# Changing a minibinder against a Flexistipes AIG2-like protein

Target sequence: MGNQRMNFIDKIFFYGSLKSDGPFYSMYAKNVLFKNRAYTYGRMAMYKGTFPALLEDKDSVVYGELITVFNVRDVLLVLDNVEKYLDRVSQTVWVLPSNGDDSANKEPKEVTAWVYIYKGDMSYISYLDMQEWDNKQLKL

Starting binder sequence: MTLKELLEKLADRIEGLSPDQRRGAKFGVARVYRFHKAEGKSDEEIERAAEEQVRSFVRFLRLR

Modelled complex:
């Protein structure tokens, strides 16, 4: 009887155009509760020079933002439409300390978050030699 | 057809959005345009996909 929340994840990891510095922030900004620096396993790439994409890669990390939202179902509906060329999966994300505490020994917290991963035709992919995307690169 | 021409054609559909939301809608159109152009789709197919993308954005924003 108590299975109503088995797959509830209210956290989304953004590494590319969906980050808060990007053009789509206005689509989910009203729903944001928390924003933290974070990283996850993966490798940065571009799909045919058009948009950043994350590839599965256990030997590389990508830095981005962990965004916690309310009404995550509604947020995911719009984000799935924006990122319809990627697959939404859940995976472990490591949250970096955000309180200005200079504790060198403080370890990142592990959470489960939604992430958009490219799993399509690799012939369309150009690998990027960076671990953190900057949306100042995006042009119309 | 160019991306600029496509955006001009769809401008009325996003005119009621805030400046930041219009920027997001334009980038959504650009993504659709480039993805489908790279797949060799016709201008008509690309325009139709972009119209669907804009309609989805506007509908979502109105429901909030």
């Amino acid at each position: 009887m108590g299975n109503q929340r088995m797959n509830f994840i209210d956290k989304i990891f953004f590494y590319g155009s969906l980050k808060s510095d990007g053009p789509f922030y206005s689509m989910y900004a009203k729903n944001v509760l928390f924003k933290n620096r974070a990283y996850t396993y993966g490798r940065m790439a571009m799909y045919k020079g058009t948009f950043p994409a994350l590839l599965e890669d256990k030997d590389s990390v990508v830095y981005g933002e962990l965004i916690t939202v309310f009404n995550v179902r509604d947020v995911l509906l719009v984000l799935d439409n924006v990122e319809k060329y990627l697959d939404r999966v859940s995976q472990t994300v490591w949250v970096l300390p955000s309180n200005g505490d200079d504790s060198a020994n403080k370890e990142p917290k592990e959470v489960t978050a939604w992430v958009y991963i490219y799993k399509g035709d690799m012939s369309y992919i150009s690998y990027l030699d960076m671990q953190e995307w900057d949306n100042k690169q995006l042009k119309l | 057809m160019t991306l600029k021409e496509l955006l001009e054609k769809l401008a009325d559909r996003i005119e009621g959005l805030s400046p930041d939301q219009r920027r997001g809608a334009k980038f959504g159109v650009a993504r659709v345009y480039r993805f489908h152009k790279a797949e060799g789709k016709s201008d008509e197919e690309i325009e139709r996909a972009a119209e669907e993308q804009v309609r989805s954005f506007v509908r979502f924003l109105r429901l909030r």

The target was a gamma-glutamylcyclotransferase AIG2-like domain-containing protein from Flexistipes, or possibly one domain of it, and the binder had 64 residues. Binder helix 2 lay across target Pro23, Phe24, Leu138 and Leu140, passed Ser17 and Glu83, and reached the aromatic group of Tyr47, Phe51 and Tyr85. Binder helix 3 faced target Met27, Val78, Asn81 and Val82.

Nothing was measured in a lab: all structures and effects on binding were computed. A script made each variant from the best design so far, called the parent.

## 1. L3P + A30R

Binder Leu3 in helix 1 and Ala30 in helix 2 each only grazed target Leu140. With proline and arginine in their places, the variant was predicted to bind far worse and was dropped.

No reliable pose emerged. Proline may have disrupted helix 1, or arginine may have been too large for the space around alanine.

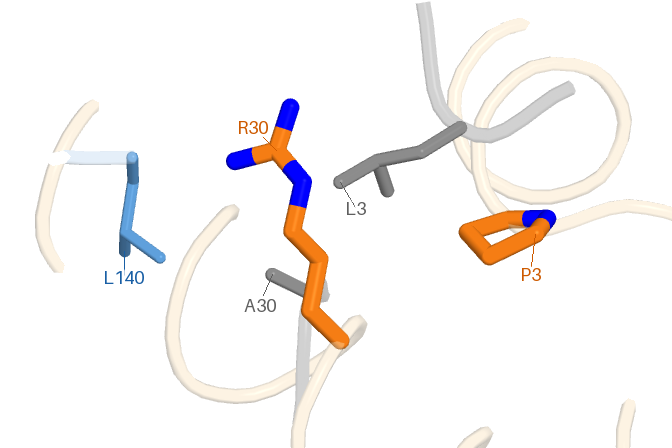
A30R and L3P near target Leu140, with old side chains in gray, new ones in orange and the target in blue. Throughout, dashed lines are the polar contacts of just the one model drawn; the discussion ignores those that don't recur across predictions.

## 2. L61F + R64Q

Binder Leu61 in helix 3 rested on target Met27, while the binder's terminal Arg64 hydrogen-bonded to target Asn31 and the Met27 backbone. Computed binding went up, and this variant became the parent.

The new Phe61 stayed on target Met27, binder Phe60 joined it there, and Gln64 hydrogen-bonded to target Lys30. Aromatic rings may have covered the methionine more fully, though neither change was tried alone.

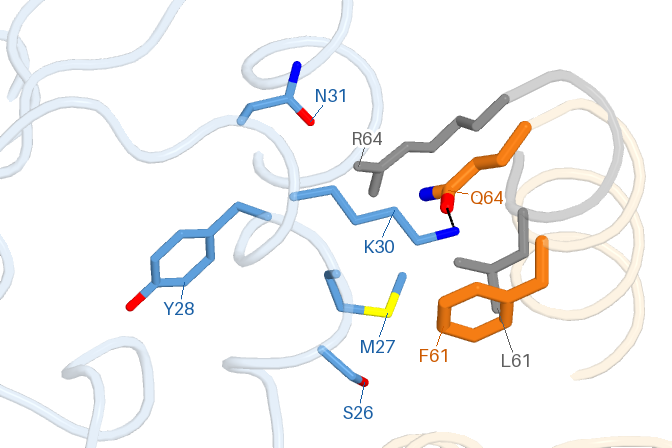
R64Q and L61F beside target Ser26, Met27, Lys30 and Asn31.

## 3. R34V + S56F

In helix 2, binder Arg34 lay against target Thr50 and hydrogen-bonded to the backbone of Lys139 and Leu140. In helix 3, Ser56 hardly reached target Asn81. The pair of changes was predicted to be helpful, and both were carried forward.

Val34 settled against target Tyr47, Lys48 and Phe51, and Phe56 covered target Val78 and Asn81. The added nonpolar packing probably outweighed the lost hydrogen bonds.

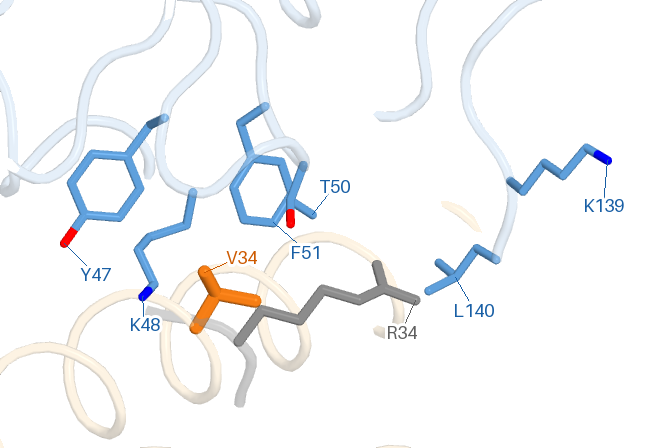
R34V among target Tyr47, Lys48, Thr50, Phe51, Lys139 and Leu140.

## 4. H36Y + F56T

Binder His36 in helix 2 both touched and hydrogen-bonded to target Tyr85, and Phe56 covered target Val78 and Asn81. Computed binding fell sharply, so the parent stayed.

Tyr36 still touched target Tyr85 but made no hydrogen bond, while Thr56 only brushed target Asn81. Binder Arg31 also lost its bond to the target Val82 backbone. Both the missing bonds and the reduced cover on Val78 could have contributed.

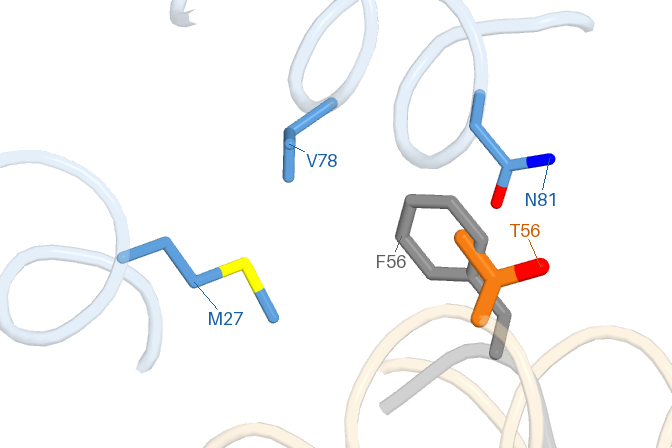
F56T facing target Met27, Val78 and Asn81.

## 5. K26F + V32M + V34K + F56T

Along binder helix 2, Lys26 had no stable partner, Val32 skimmed target Tyr85, and Val34 sat against target Tyr47, Lys48 and Phe51. Binder Phe56 lay over target Val78 and Asn81. The variant was far inferior by the score and was discarded.

It could not be placed reliably on the target. Losing the ring at 56 and putting a lysine near target Lys48 were both plausible causes.

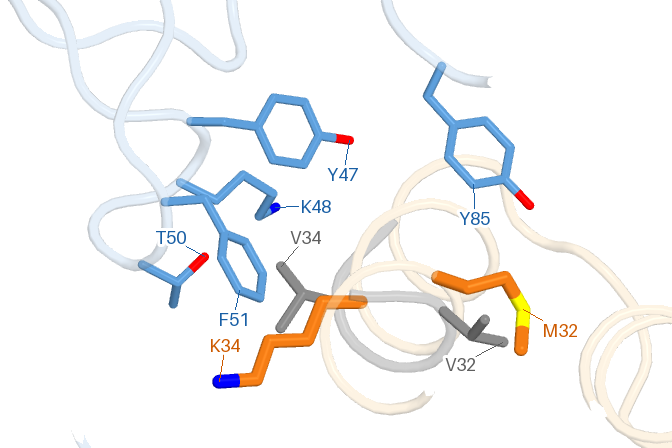
V34K and V32M with target Tyr47, Lys48, Phe51 and Tyr85.

## 6. F27L + V34I

Binder Phe27 in helix 2 was surrounded by target Ser17, Pro23, Phe24, Phe51, Leu138 and Leu140, and Val34 met target Tyr47, Lys48 and Phe51. The variant was predicted to bind more weakly and was not kept.

Ile34 had the same partners as valine, but Leu27 lost target Ser17 and Phe24. This suggested that a flat ring filled the space better than a branched chain.

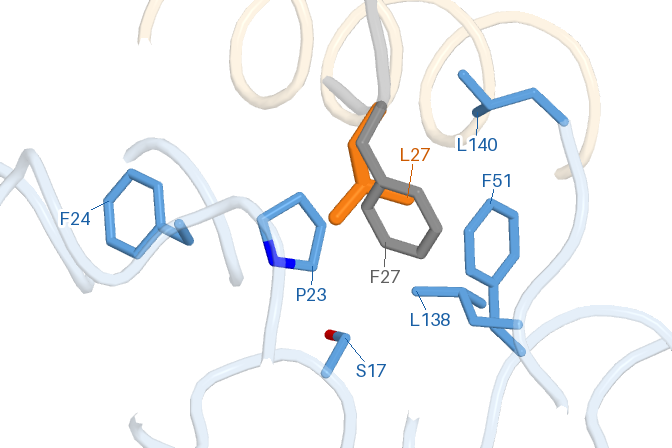
F27L amid target Ser17, Pro23, Phe24, Phe51, Leu138 and Leu140.

## 7. F27H + V34H + F57M + F60H

Binder Phe27 occupied that same pocket, and Val34 lay by target Tyr47, Lys48 and Phe51. In helix 3, Phe57 touched target Phe24, Met27 and Val82, and Phe60 touched target Met27 and Val78. Predicted to bind more tightly, this variant became the parent.

His27 retained target Pro23, Phe24, Leu138 and Leu140, His34 moved to target Thr50, and Met57 kept target Phe24 and Met27. His60 preserved its predecessor's packing and, along with binder Gln64, gained a hydrogen bond to the target Met27 backbone. Those bonds may have paid for the packing lost elsewhere, but no single change could be credited.

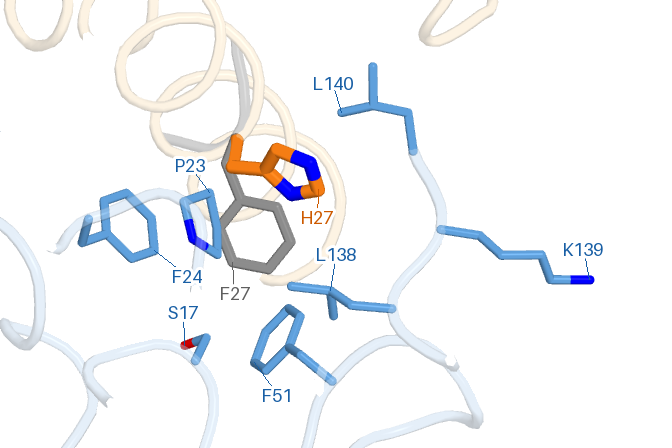
F27H with target Pro23, Phe24, Phe51, Leu138 and Leu140.

## 8. F35Q + F61L

Binder Phe35 in helix 2 nestled among target Tyr47, Phe51 and Tyr85, and Phe61 lay on target Ser26 and Met27. Computed binding went down, leaving the parent in place.

Gln35 kept the same neighbors, while Leu61 lost target Ser26. A polar amide probably suited the aromatic cluster less well, although the smaller residue at 61 could also have mattered.

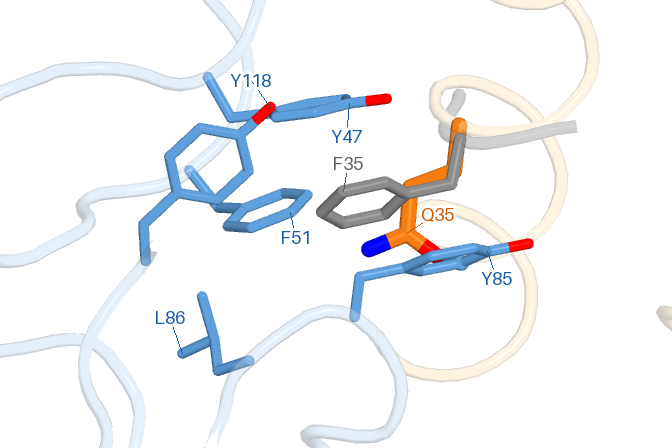
F35Q against target Tyr47, Phe51 and Tyr85.

## 9. G28S + A38L + F61R + Q64M

In binder helix 2, Gly28 grazed target Phe24, and Ala38 touched target Lys48 and Tyr124, bonding to the latter through its backbone. Phe61 covered target Ser26 and Met27, while Gln64 hydrogen-bonded to their backbone and leaned on target Lys30. The set was predicted to be harmful and was dropped.

Ser28 added little, Leu38 lost target Tyr124, and Arg61 found no lasting partner. Met64 traded its hydrogen bonds for contact with target Met27 and Val78, and binder His60 lost its bond too. Weaker anchoring of the binder's C-terminus may have outweighed the contacts gained elsewhere.

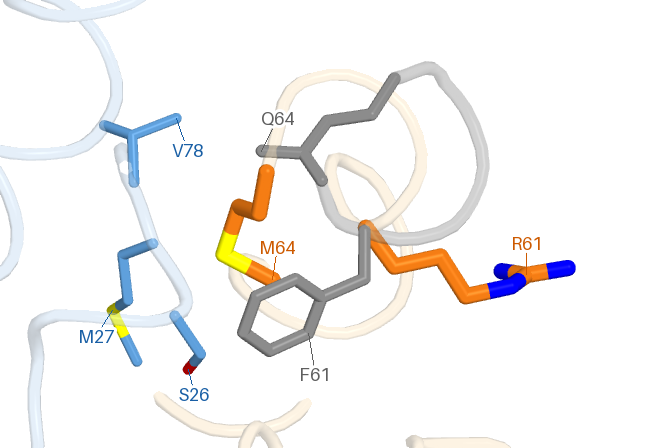
Q64M and F61R near target Ser26, Met27 and Val78, with the old binder overlaid on the new pose.

## 10. L3E + R31A

Binder Leu3 now rested on target Leu140. Arg31 in helix 2 formed a salt bridge with target Glu83, hydrogen-bonded to Ser17 and lay along Phe24 and Phe51. Predicted binding dropped steeply, and the parent stood.

There was no trustworthy pose to inspect. Alanine may have left a cavity mid-interface, or glutamate may have put a charge where a nonpolar residue was needed.

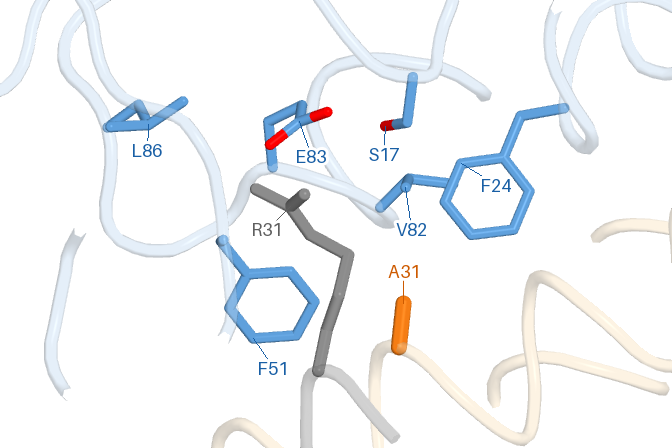
R31A opposite target Ser17, Phe24, Phe51 and Glu83.

## 11. Q21H + R23Y + H27M + F35W

Early in binder helix 2, Gln21 brushed target Ser26 and Arg23 touched target Pro23. His27 filled the pocket by target Pro23 and Phe24, and Phe35 sat in the aromatic cluster. The variant was predicted to bind much more weakly and was set aside.

His21 hydrogen-bonded to the target Ser26 backbone, Tyr23 stayed on target Pro23, and the new methionine added target Phe51. Trp35 exchanged target Phe51 for Leu86 and Tyr118. The backbone hydrogen bond between binder Gly24 and target Pro23 disappeared, suggesting that the helix sat less well despite its new contacts.

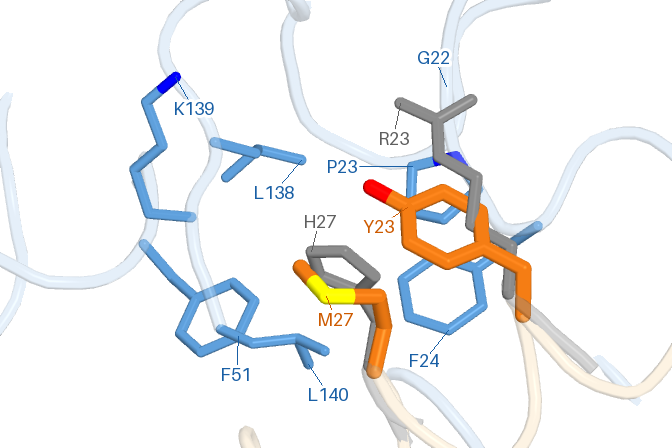
H27M and R23Y around target Pro23, Phe24, Phe51 and Leu140.

## 12. H27I + F56Y + F61L + Q64R

Binder His27 sat in its pocket, Phe56 on target Val78 and Asn81, and Phe61 on target Ser26 and Met27, whose backbone bonded to binder Gln64. The result was inferior by the score and went no further.

Ile27, Tyr56 and Leu61 kept their predecessors' partners, while Arg64 bonded to target Lys30 and Asn31 instead. The bond from binder Gly24 to target Pro23 was again absent, so a poorer hold on the target backbone was one possible explanation.

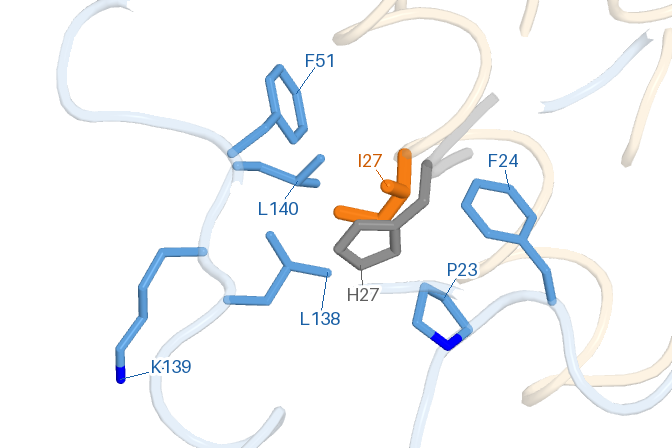
H27I beside target Pro23, Phe24, Leu138 and Leu140.

## 13. R23E + H27F

Binder Arg23 lay on target Pro23, and His27 contacted target Pro23, Phe24, Leu138 and Leu140. The changes were predicted to be harmless but brought no gain, so the parent remained.

Glu23 nearly lost target Pro23, whereas Phe27 added target Phe51 and Lys139. Either ring seemed acceptable at 27, unless opposing effects of the two changes cancelled.

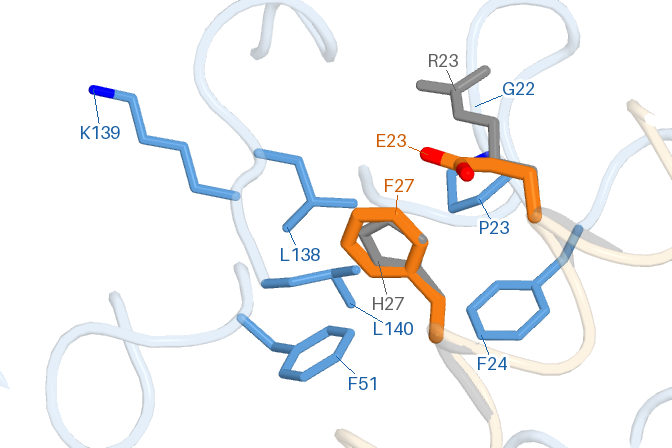
H27F and R23E near target Pro23, Phe24, Phe51 and Lys139.

## 14. D20N + R23F + F35I + F56W

In binder helix 2, Asp20 skimmed target Pro23 and Ser26, Arg23 touched target Pro23, and Phe35 met the aromatic cluster. Phe56 covered target Val78 and Asn81. This variant was predicted to bind worse and was rejected.

Every new residue kept the old partners, and binder Arg31 shifted its packing from target Phe24 to Tyr85. The contacts offered no clear explanation.

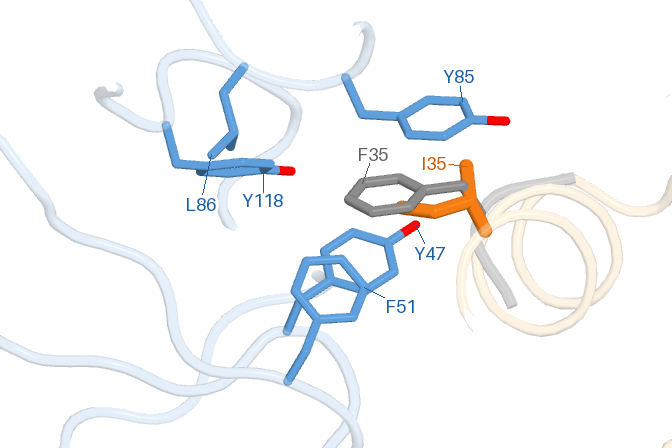
F35I facing target Tyr47, Phe51 and Tyr85.

## 15. R31M + A38T

Binder Arg31 made polar links to target Ser17 and Glu83 while lying along Phe24 and Phe51. Ala38 touched target Lys48 and Tyr124, with a backbone bond to the latter. Computed binding was about unchanged, and the parent was retained.

Met31 fitted against target Phe24, Phe51 and Tyr85, and Thr38 kept alanine's packing without the bond. The salt bridge thus appeared dispensable, perhaps because a long side chain against the aromatic rings served equally well.

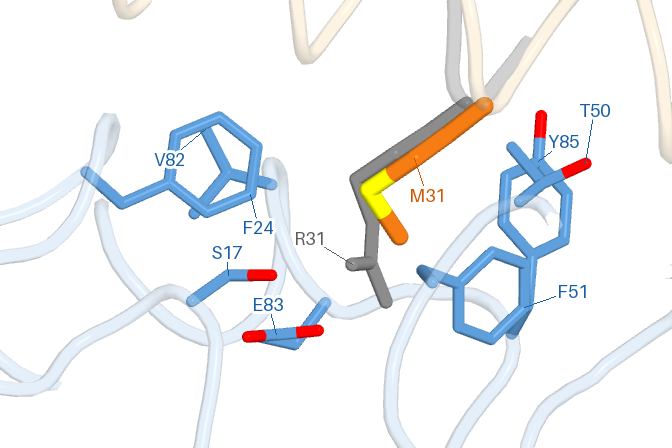
R31M among target Ser17, Phe24, Phe51, Glu83 and Tyr85.

## 16. H27V + F56N

Binder His27 reached target Pro23, Phe24, Leu138 and Leu140, and Phe56 spanned target Val78 and Asn81. The pair of changes was predicted to be very harmful and was not adopted.

Val27 lost target Leu138, Asn56 lost target Val78, and binder Gly24 lost its bond to target Pro23. The smaller side chains probably left nonpolar surface uncovered under both helices.

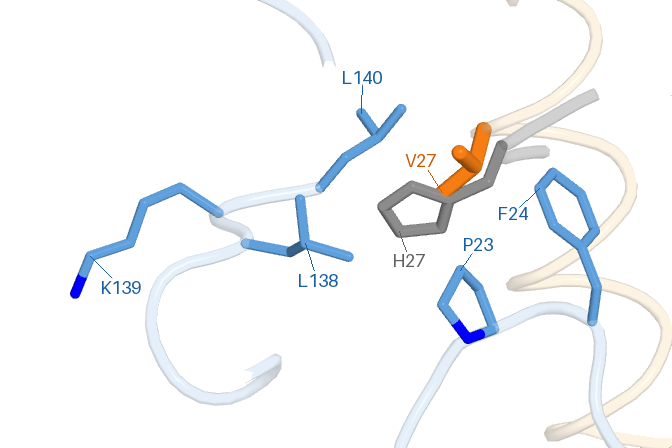
H27V with target Pro23, Phe24, Leu138 and Leu140.

## 17. Q53Y + Q64W

Binder Gln53 in helix 3 hydrogen-bonded to target Asn81 and Lys84, and Gln64 to the backbone of target Ser26 and Met27. Computed binding went far down, so both glutamines stayed.

Tyr53 lay against target Val82 without the old bonds, and Trp64 bonded to target Lys30 and Asn31 instead. Binder Met57 also lost target Phe24. Bulky rings seemed a poor substitute for the amide at one or both positions.

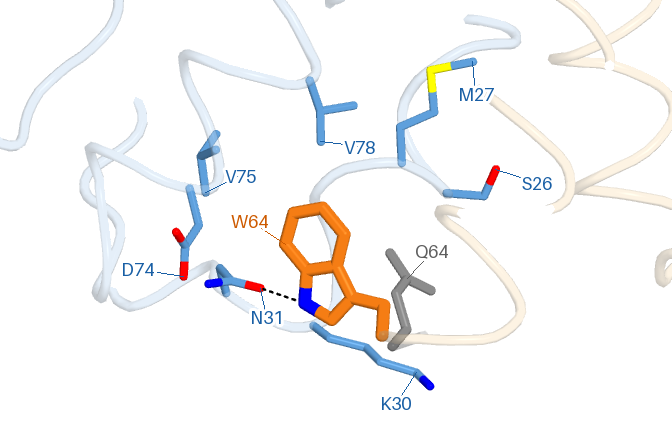
Q64W beside target Ser26, Met27, Lys30 and Asn31.

## 18. H27F + G28D + H36M + M57F

Binder His27 occupied its pocket, Gly28 grazed target Phe24, His36 hydrogen-bonded to target Tyr85, and Met57 touched target Phe24 and Met27. The variant was predicted to bind more weakly and was not kept.

Phe27 added target Lys139, Asp28 pressed on target Phe24, Met36 almost lost target Tyr85, and Phe57 kept only target Met27. Since Phe27 had seemed tolerable before, likelier causes were the carboxylate against a nonpolar ring and the missing hydrogen bond.

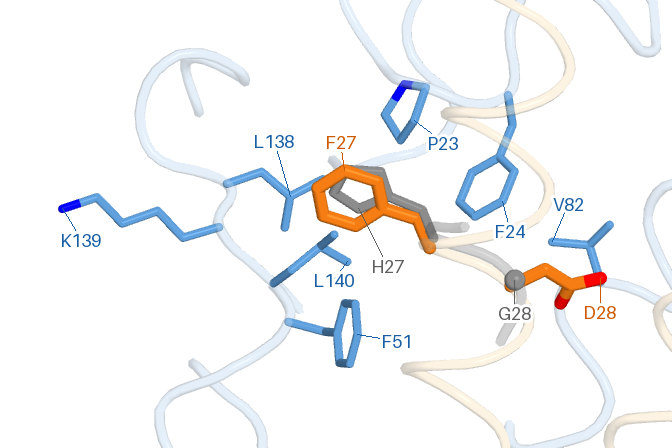
H27F and G28D near target Pro23, Phe24, Val82 and Lys139.

## What the predictions favored

The best design was variant 7, predicted to bind far better than the start. It carried F27H + R34H + S56F + F57M + F60H + L61F + R64Q.

Final binder sequence: MTLKELLEKLADRIEGLSPDQRRGAKHGVARVYHFHKAEGKSDEEIERAAEEQVRFMVRHFRLQ

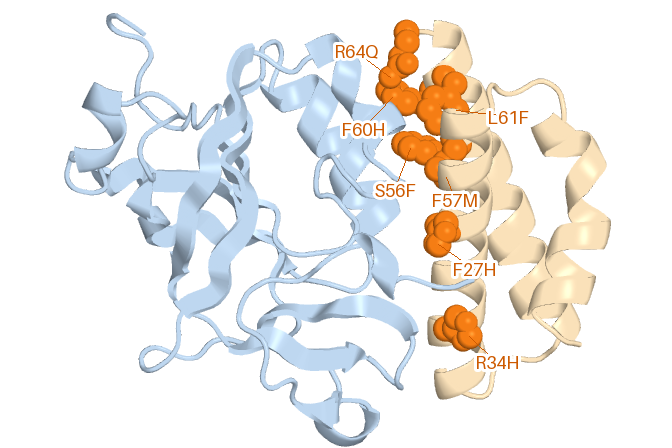
The final complex, with the target pale blue, the binder pale orange and side chains that differ from the start as orange spheres.

Changes always came in groups, so preferences at single positions remained inferences. On binder helix 2, the predictions favored histidine or phenylalanine at 27, between target Pro23, Phe24, Leu138 and Leu140, and a long arginine or methionine at 31, against target Phe24 and Phe51. They also favored Phe35 in the aromatic cluster, His36 bonded to target Tyr85, and an intact backbone bond from Gly24 to target Pro23.

On helix 3 and the tail, they favored Gln53 bonded to target Asn81 and Lys84, and Phe56 over target Val78. Around target Met27, binder Met57 and Phe61 supplied packing, while His60 and Gln64 held the target backbone.

The changes to avoid, judging by the variants with weaker predicted binding, were non-aromatic residues at binder position 27, replacements for the phenylalanines at 35, 56 and 61, and loss of the hydrogen bonds at 36, 53 and 64. Proline or glutamate at 3 and alanine at 31 were also suspect.